Shaping a minibinder against holo-ACP synthase

Our target is a holo-ACP synthase from Rhizobiaceae, an enzyme that attaches the phosphopantetheine arm to acyl carrier protein.

Target sequence: MAEVEQLLLLSDDFLDRSFTERERDILTEIAASPERIAARFAAKEAVLKALQTGFSNGLSFLDIEVFNHPSGAPYVILHGPTRQLSDSLGVSRWLISLSHDGGKAIASVVAA

The site is a stretch of β-sheet with neighbouring helices and loops. We approach it with a 78-residue minibinder.

Starting binder: NNSINKDKAEILIPSEPMEELNIKQLKKVHKEVKELIKQAEKEMEEEGASEEKRERLEKAEEEFEEEYEKVLKEKLKQ

At the outset, the binder's second helix lies along the target's sheet, with Q25 near target D101, L36 over the strands, and E43 and E47 paired with target R93. Binder loop residues E10 and S15 meet target A50 and A105. Every structure and every effect on binding here is computed, not measured. Each design changes the current lead, meaning the best binder so far, and is compared with it.

1. Predicted binding strength for E10->Q + L36->F is far lower than for the starting binder. Loop residue E10 had rested on target A50, and L36 on target L95, I96, S97, S108, V109 and V110. Now the model cannot place the binder reliably. A rigid ring may fit poorly where leucine lay snugly on the sheet, though the lost charge at position 10 could also matter.

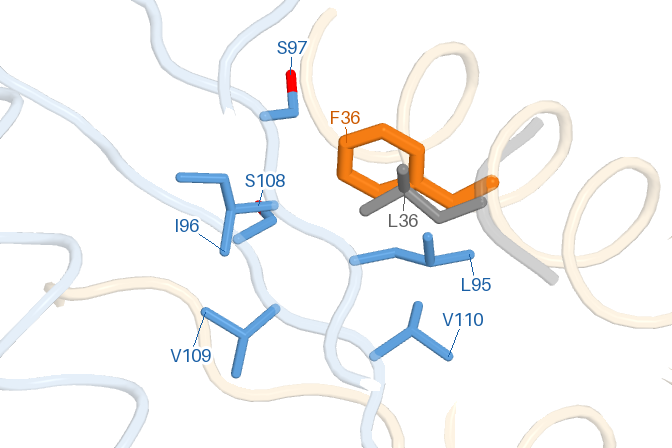
L36->F beside target L95, I96, S97 and S108 to V110, with the old side chain gray, the new one orange and target residues blue. Dashes in these pictures mark polar contacts in a single prediction; only those that persist from model to model count as bonds in the text.

2. N5->H + D7->Y is predicted to stand about level with the current lead. Both sit in the first helix. Position 5 has no lasting contact before or after, and position 7 gives up only a faint touch on target L89 and G90. Neither ring finds a partner, which may be why little happens.

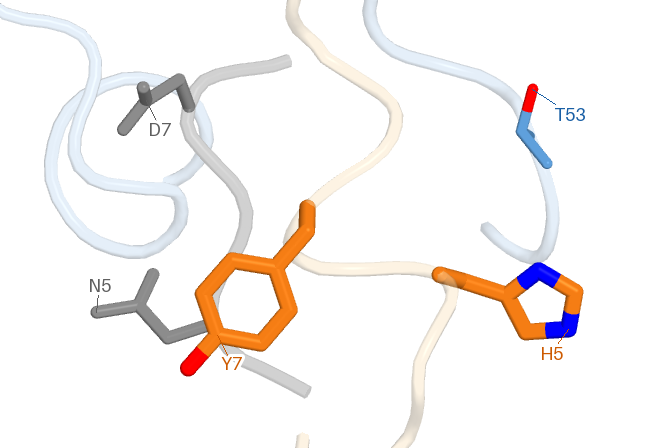
D7->Y and N5->H with target T53, the old binder laid onto the new pose.

3. With E20->Q + K53->D, the modelled grip on the target should stay about the same. Loop position 20 goes from grazing target K104 to hydrogen bonding with it through the backbone. In the third helix, the short aspartate loses lysine's hydrogen bonds to target S92 and the G90 backbone. Gain and loss may cancel, or both may be minor.

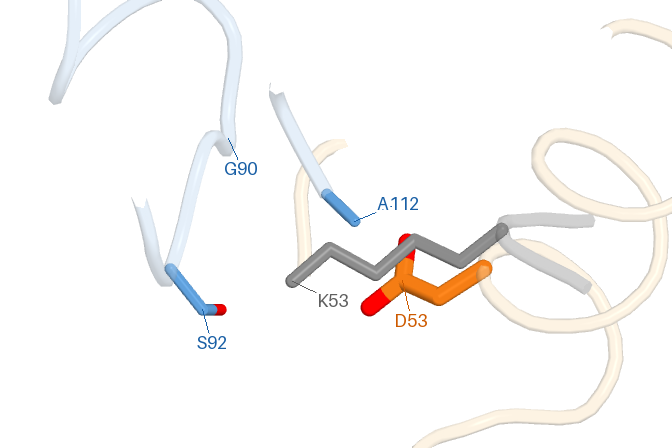
K53->D with target G90, S92 and A112.

4. Binding for D7->N + K24->E + L57->E is computed to be weaker than for the current lead. Positions 7 and 24 lose their slight contacts, while third-helix position 57 still only skims the target near V110. Binder E10 gains a backbone bond to target A50, but binder V29 leaves target I106. Placing an acid near target D101 at position 24, or near the greasy V110 at position 57, could be costly; we cannot separate them.

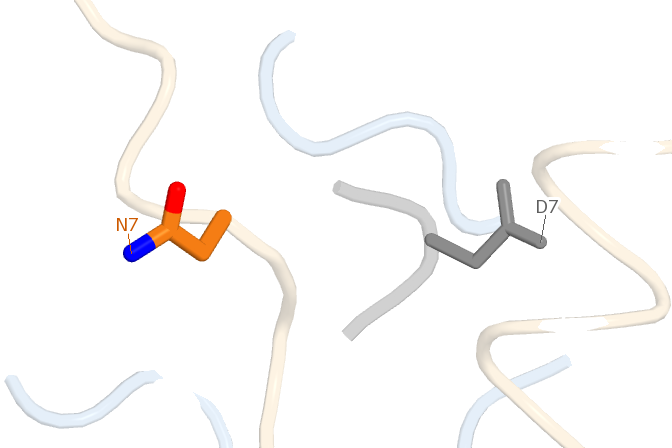
D7->N, the old binder laid onto the new pose, with no target residue close enough to draw.

5. I11->K is predicted to fall far behind the current lead. This loop position brushes target V109 and V110, and lysine adds only a light touch on A111. Nearby, binder L12 and S15 gain packing, and I13 gains a backbone bond to target V109. The contacts do not explain the drop, and they warn us that more contacts need not mean a better design.

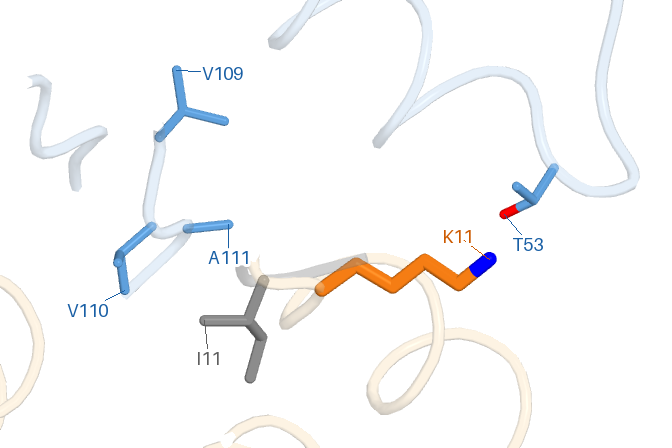
I11->K with target T53, V109, V110 and A111.

6. Applying K24->R + K28->Q + A40->K is expected to weaken binding. All three lie in the second helix. R24 forms a salt bridge with target D101, Q28 loses a marginal contact with target S99, and K40 presses on target L95 and A112, which alanine hardly reached. Meanwhile, binder E43 stops packing on target R93, E47 loses its bridge to that arginine, and K53 lets go of target G90. The long, positive side chain at 40 may be unsettling this end of the interface.

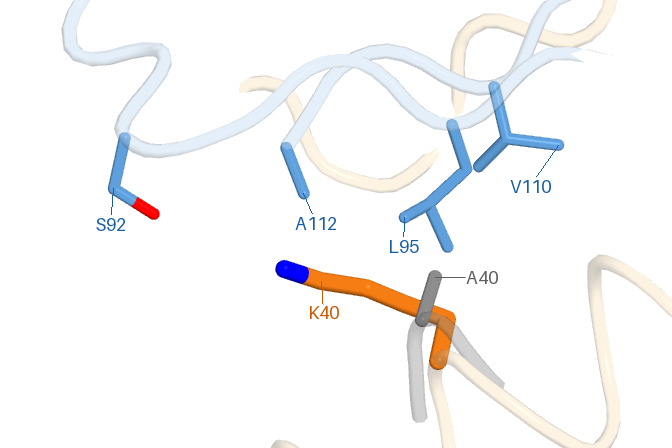
A40->K with target S92, L95, V110 and A112.

7. Predicted binding strength for I13->G + K24->R is higher than for the current lead, and we carry both forward. In the binder's short strand, I13 only grazed target K49 and A107; glycine makes a backbone hydrogen bond with target V109, and binder S15 settles onto target A107. Removing a side chain plausibly lets the strand lie closer to the sheet. R24 again bridges to target D101, so either change, or both, could be responsible.

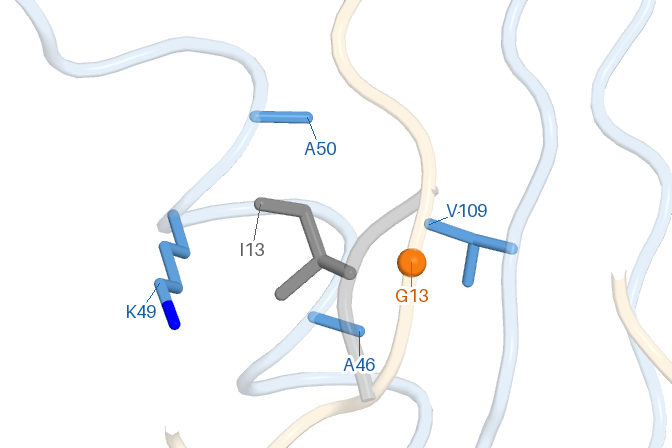
I13->G with target A46, K49, A50 and V109.

8. L12->F comes out about even with the current lead in the prediction. Leucine at this strand position scarcely met target V109. Phenylalanine packs against target A50 and V109 and pairs its backbone with V109, while binder E10 gains a backbone bond to target A111. The ring is accommodated, but the extra contacts bring no clear advantage, so leucine stays.

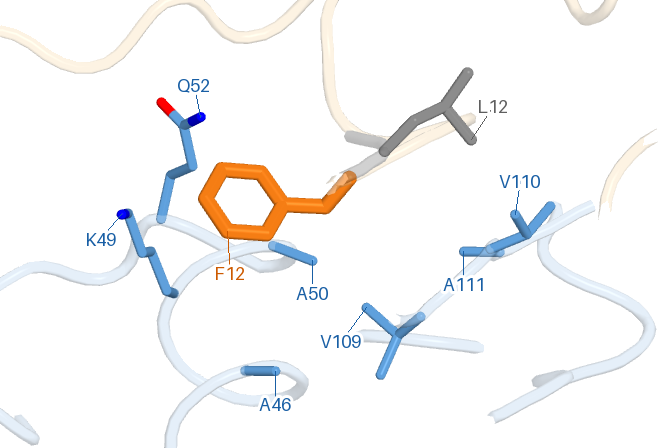
L12->F with target A46, K49, A50 and V109 to A111.

9. With G13->Y + S15->F + A40->R, modelled binding weakens sharply. Y13 keeps the backbone bond to target V109 and leans on target K49 and A50. F15 keeps its backbone pairing with target A107, but trades serine's additional hydrogen bond and packing on A42 and A107 for contacts with target E45 and K49. R40 bonds to target S92 and A112, yet puts its positive charge beside target R93. Binder E32 gains a bond to target S99, but E43, E47 and K53 lose the same contacts as in design 6. That repetition casts suspicion on position 40, although the rings may also hurt.

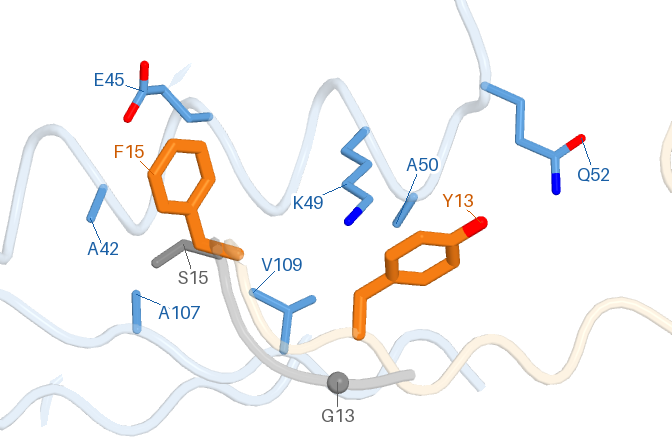
S15->F and G13->Y with target A42, E45, K49, A50, A107 and V109.

10. Binding for I11->R is predicted to be stronger than for the current lead, which it replaces. Isoleucine only skimmed target V109 to A111. Arginine pairs its backbone with target A50 and A111, packs on target L89 and hydrogen bonds to that residue's backbone; binder S15 also gains target A46. Since lysine fared badly here, positive charge alone seems insufficient. Arginine's reach and hydrogen-bonding head may matter, as may G13, which the lysine design lacked.

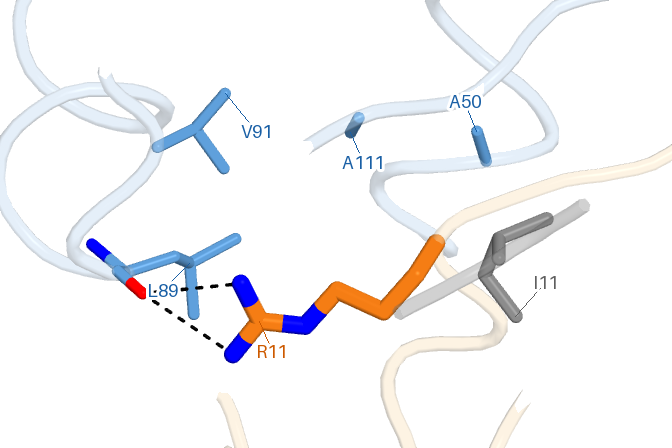
I11->R with target A50, L89, V91 and A111.

11. A9->E is computed to roughly match the current lead. The loop alanine rested against target L89, whereas glutamate holds no lasting contact. An acid is an unnatural partner for leucine, but this small contact appears dispensable. We keep alanine.

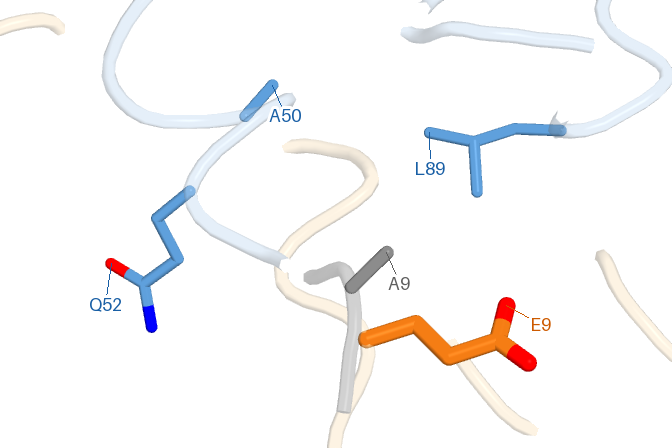
A9->E with target A50, Q52 and L89.

12. When we apply E32->H + Q39->E + R56->P, predicted binding strengthens, giving a new lead. In the second helix, H32 packs on target S97, which glutamate only brushed, and position 39 stays against target L95. In the third, proline gives up arginine's faint contact with target L89 and G90. Binder K8 now meets target T53, and binder K28 bridges to target D101. A compact, polar ring may suit the sheet's serine patch, but no design isolates its contribution.

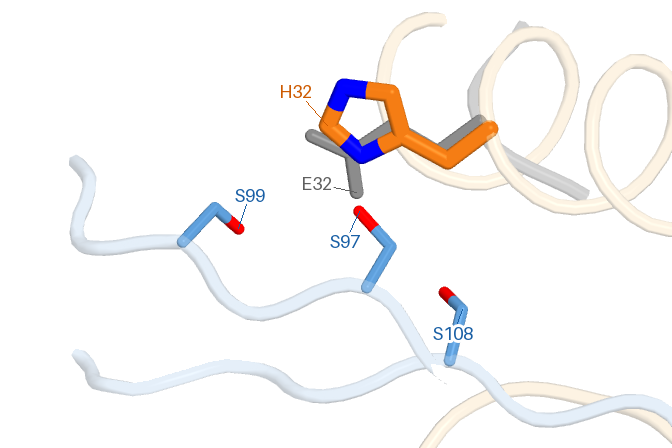
E32->H with target S97, S99 and S108.

13. Modelled binding strength for P14->I + P17->S is lower than for the current lead. Strand position 14 exchanges light contacts on the target's helix and sheet for a backbone hydrogen bond to target K49; loop position 17 still just touches K49. Binder R11 and S15 pick up contacts, but K8 leaves target T53, S15 leaves target A46, and E10 loses its salt bridge to target K49. Proline restricts the backbone, so these two may help hold the segment in shape.

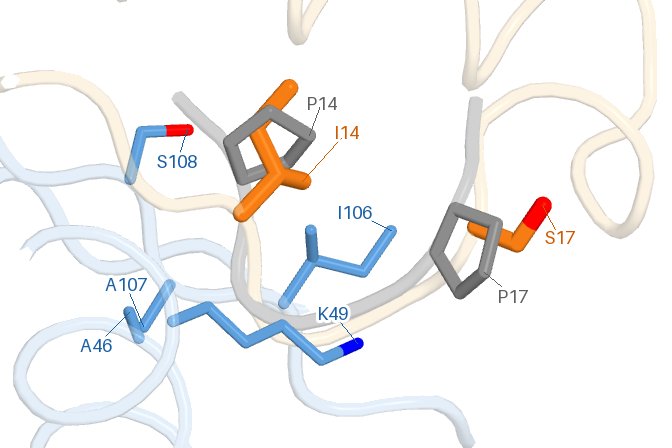
P14->I and P17->S with target A46, K49 and I106 to S108.

14. E16->R + E39->R + E43->Q is predicted to rank alongside the current lead and is not kept. Loop position 16 still packs on target K104, but like charges replace the salt bridge. R39 largely withdraws from target L95, and Q43 keeps packing on target R93 with a hydrogen bond in place of its bridge. Perhaps these charge pairs are exposed enough to water that they contribute little.

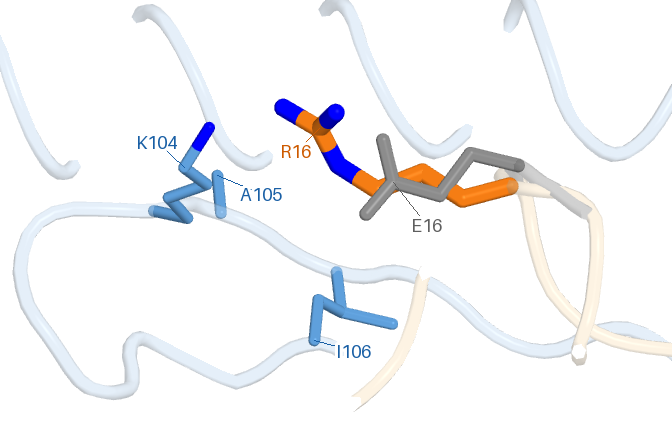
E16->R with target K104, A105 and I106.

15. With L57->K, the computed hold on the target should weaken. Leucine lay lightly against target V110 to A112. Lysine packs on A112, but binder E47 loses its bridge to target R93, and binder K53 its bond to target G90. Glutamate here also belonged to a weaker design, so leucine may be helping to seat the helices in a way that neither charge can.

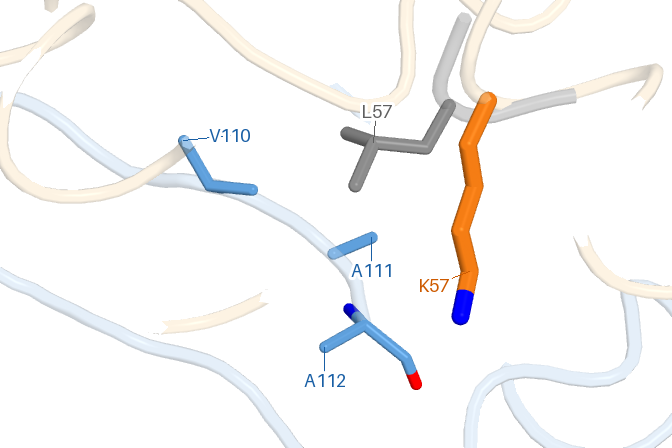
L57->K with target V110, A111 and A112.

16. Predicted binding for K8->R is about level with the current lead. At this first-helix position, lysine packed on target T53, while arginine merely grazes target Q52. The charge is preserved and the lost contact seems minor. Lysine remains.

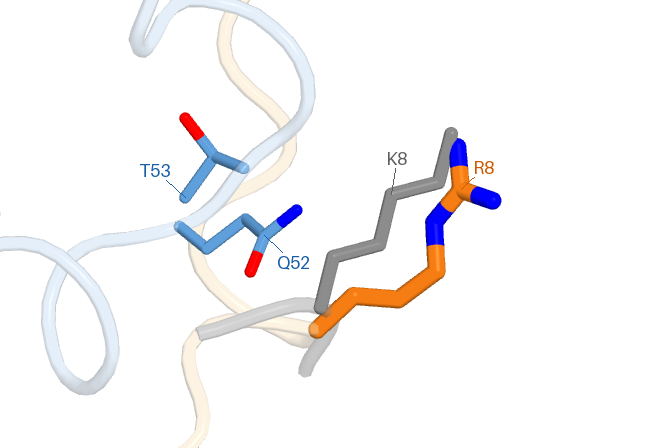
K8->R with target Q52 and T53.

17. E47->D likewise matches the current lead in the model. Aspartate is a carbon shorter, yet it still forms the salt bridge from the second helix to target R93. That long, flexible arginine can presumably meet either acid. We stay with glutamate.

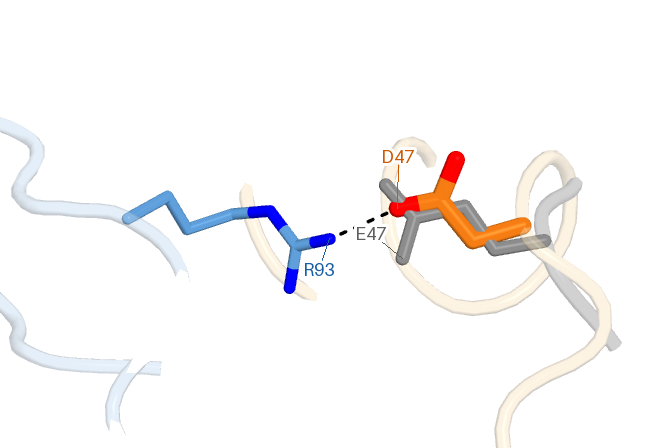
E47->D with target R93.

18. Applying L21->Y is expected to weaken binding greatly. This loop leucine packed against target I106, a natural pairing of aliphatic side chains. With tyrosine, no dependable binding arrangement emerges. As this is the only change, the position evidently matters in the model, perhaps because the larger, hydroxyl-bearing ring cannot fit the same space.

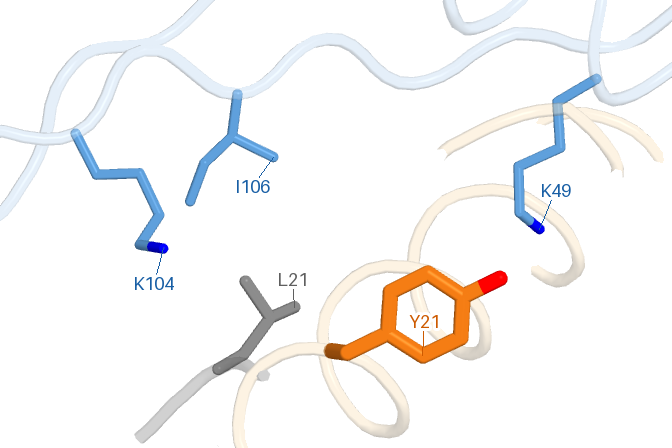
L21->Y with target K49, K104 and I106, the variant laid onto the earlier design's pose.

19. Predicted binding strength for G13->Y + H32->Y is far below that of the current lead. Y13 retains the backbone bond to target V109, but Y32 only skims target S97, where histidine packed. Binder R11 gains a bond to target A111 while losing its backbone pairing with A50, and binder K8 and E10 lose target T53 and K49. Both designs with Y13 fare very poorly, suggesting crowding beside the target's helix, though neither tests it alone.

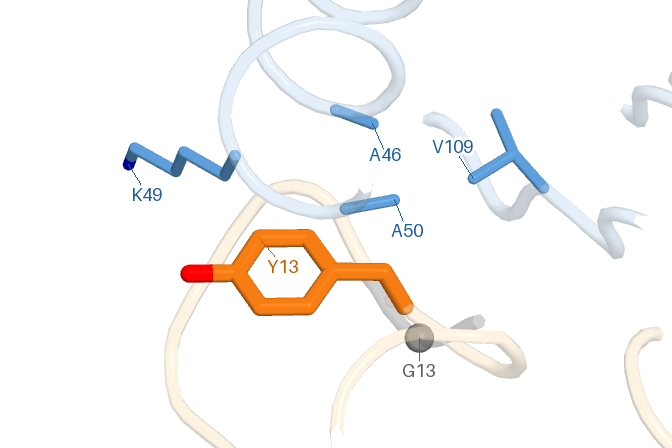
G13->Y with target A46, K49, A50 and V109.

The best binder overall is design 12, carrying I11->R + I13->G + K24->R + E32->H + Q39->E + R56->P. It is predicted to bind far better than the starting binder, with a confidently modelled interface.

Final binder: NNSINKDKAERLGPSEPMEELNIRQLKKVHKHVKELIKEAEKEMEEEGASEEKREPLEKAEEEFEEEYEKVLKEKLKQ

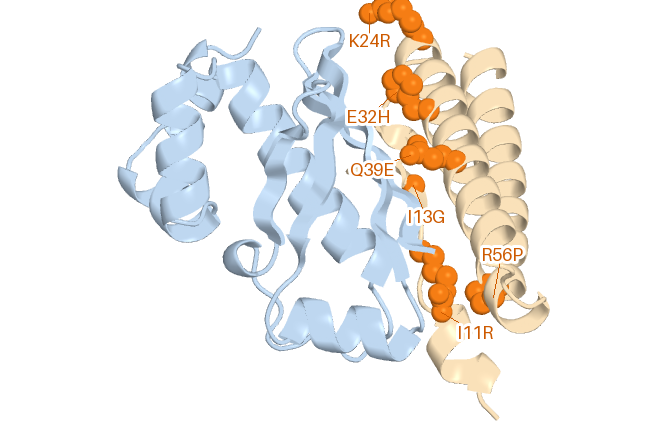
The whole final complex, with the target pale blue, the binder pale orange and the side chains that differ from the start as orange spheres.

So what does this target want? The predictions favor a binder segment that pairs its backbone with the edge of the target's sheet: R11 with target A111, G13 with V109, and S15 with A107. Arginine at 11 also reaches target L89 and has the clearest individual support. Small residues at 13 and 15, with prolines at 14 and 17, appear to suit this segment, although that evidence comes from combined changes.

Across the face of the sheet, the predictions favor leucine at binder position 21 against target I106, leucine at 36 over the strands, and histidine at 32 on target S97. Binder R24, Q25 and K28 gather around the acidic target D101, while an acid of either length at 47 serves target R93. The charges at binder positions 16, 39 and 43 look more negotiable, as do the side chains at 5, 7, 8, 9 and 12.

The predictions argue against tyrosine at binder position 21, lysine at 57, and lysine at 11, at least alongside I13. With less certainty, they disfavor large aromatic rings at 13, 15, 32 and 36, and long, positive side chains at 40, next to target R93.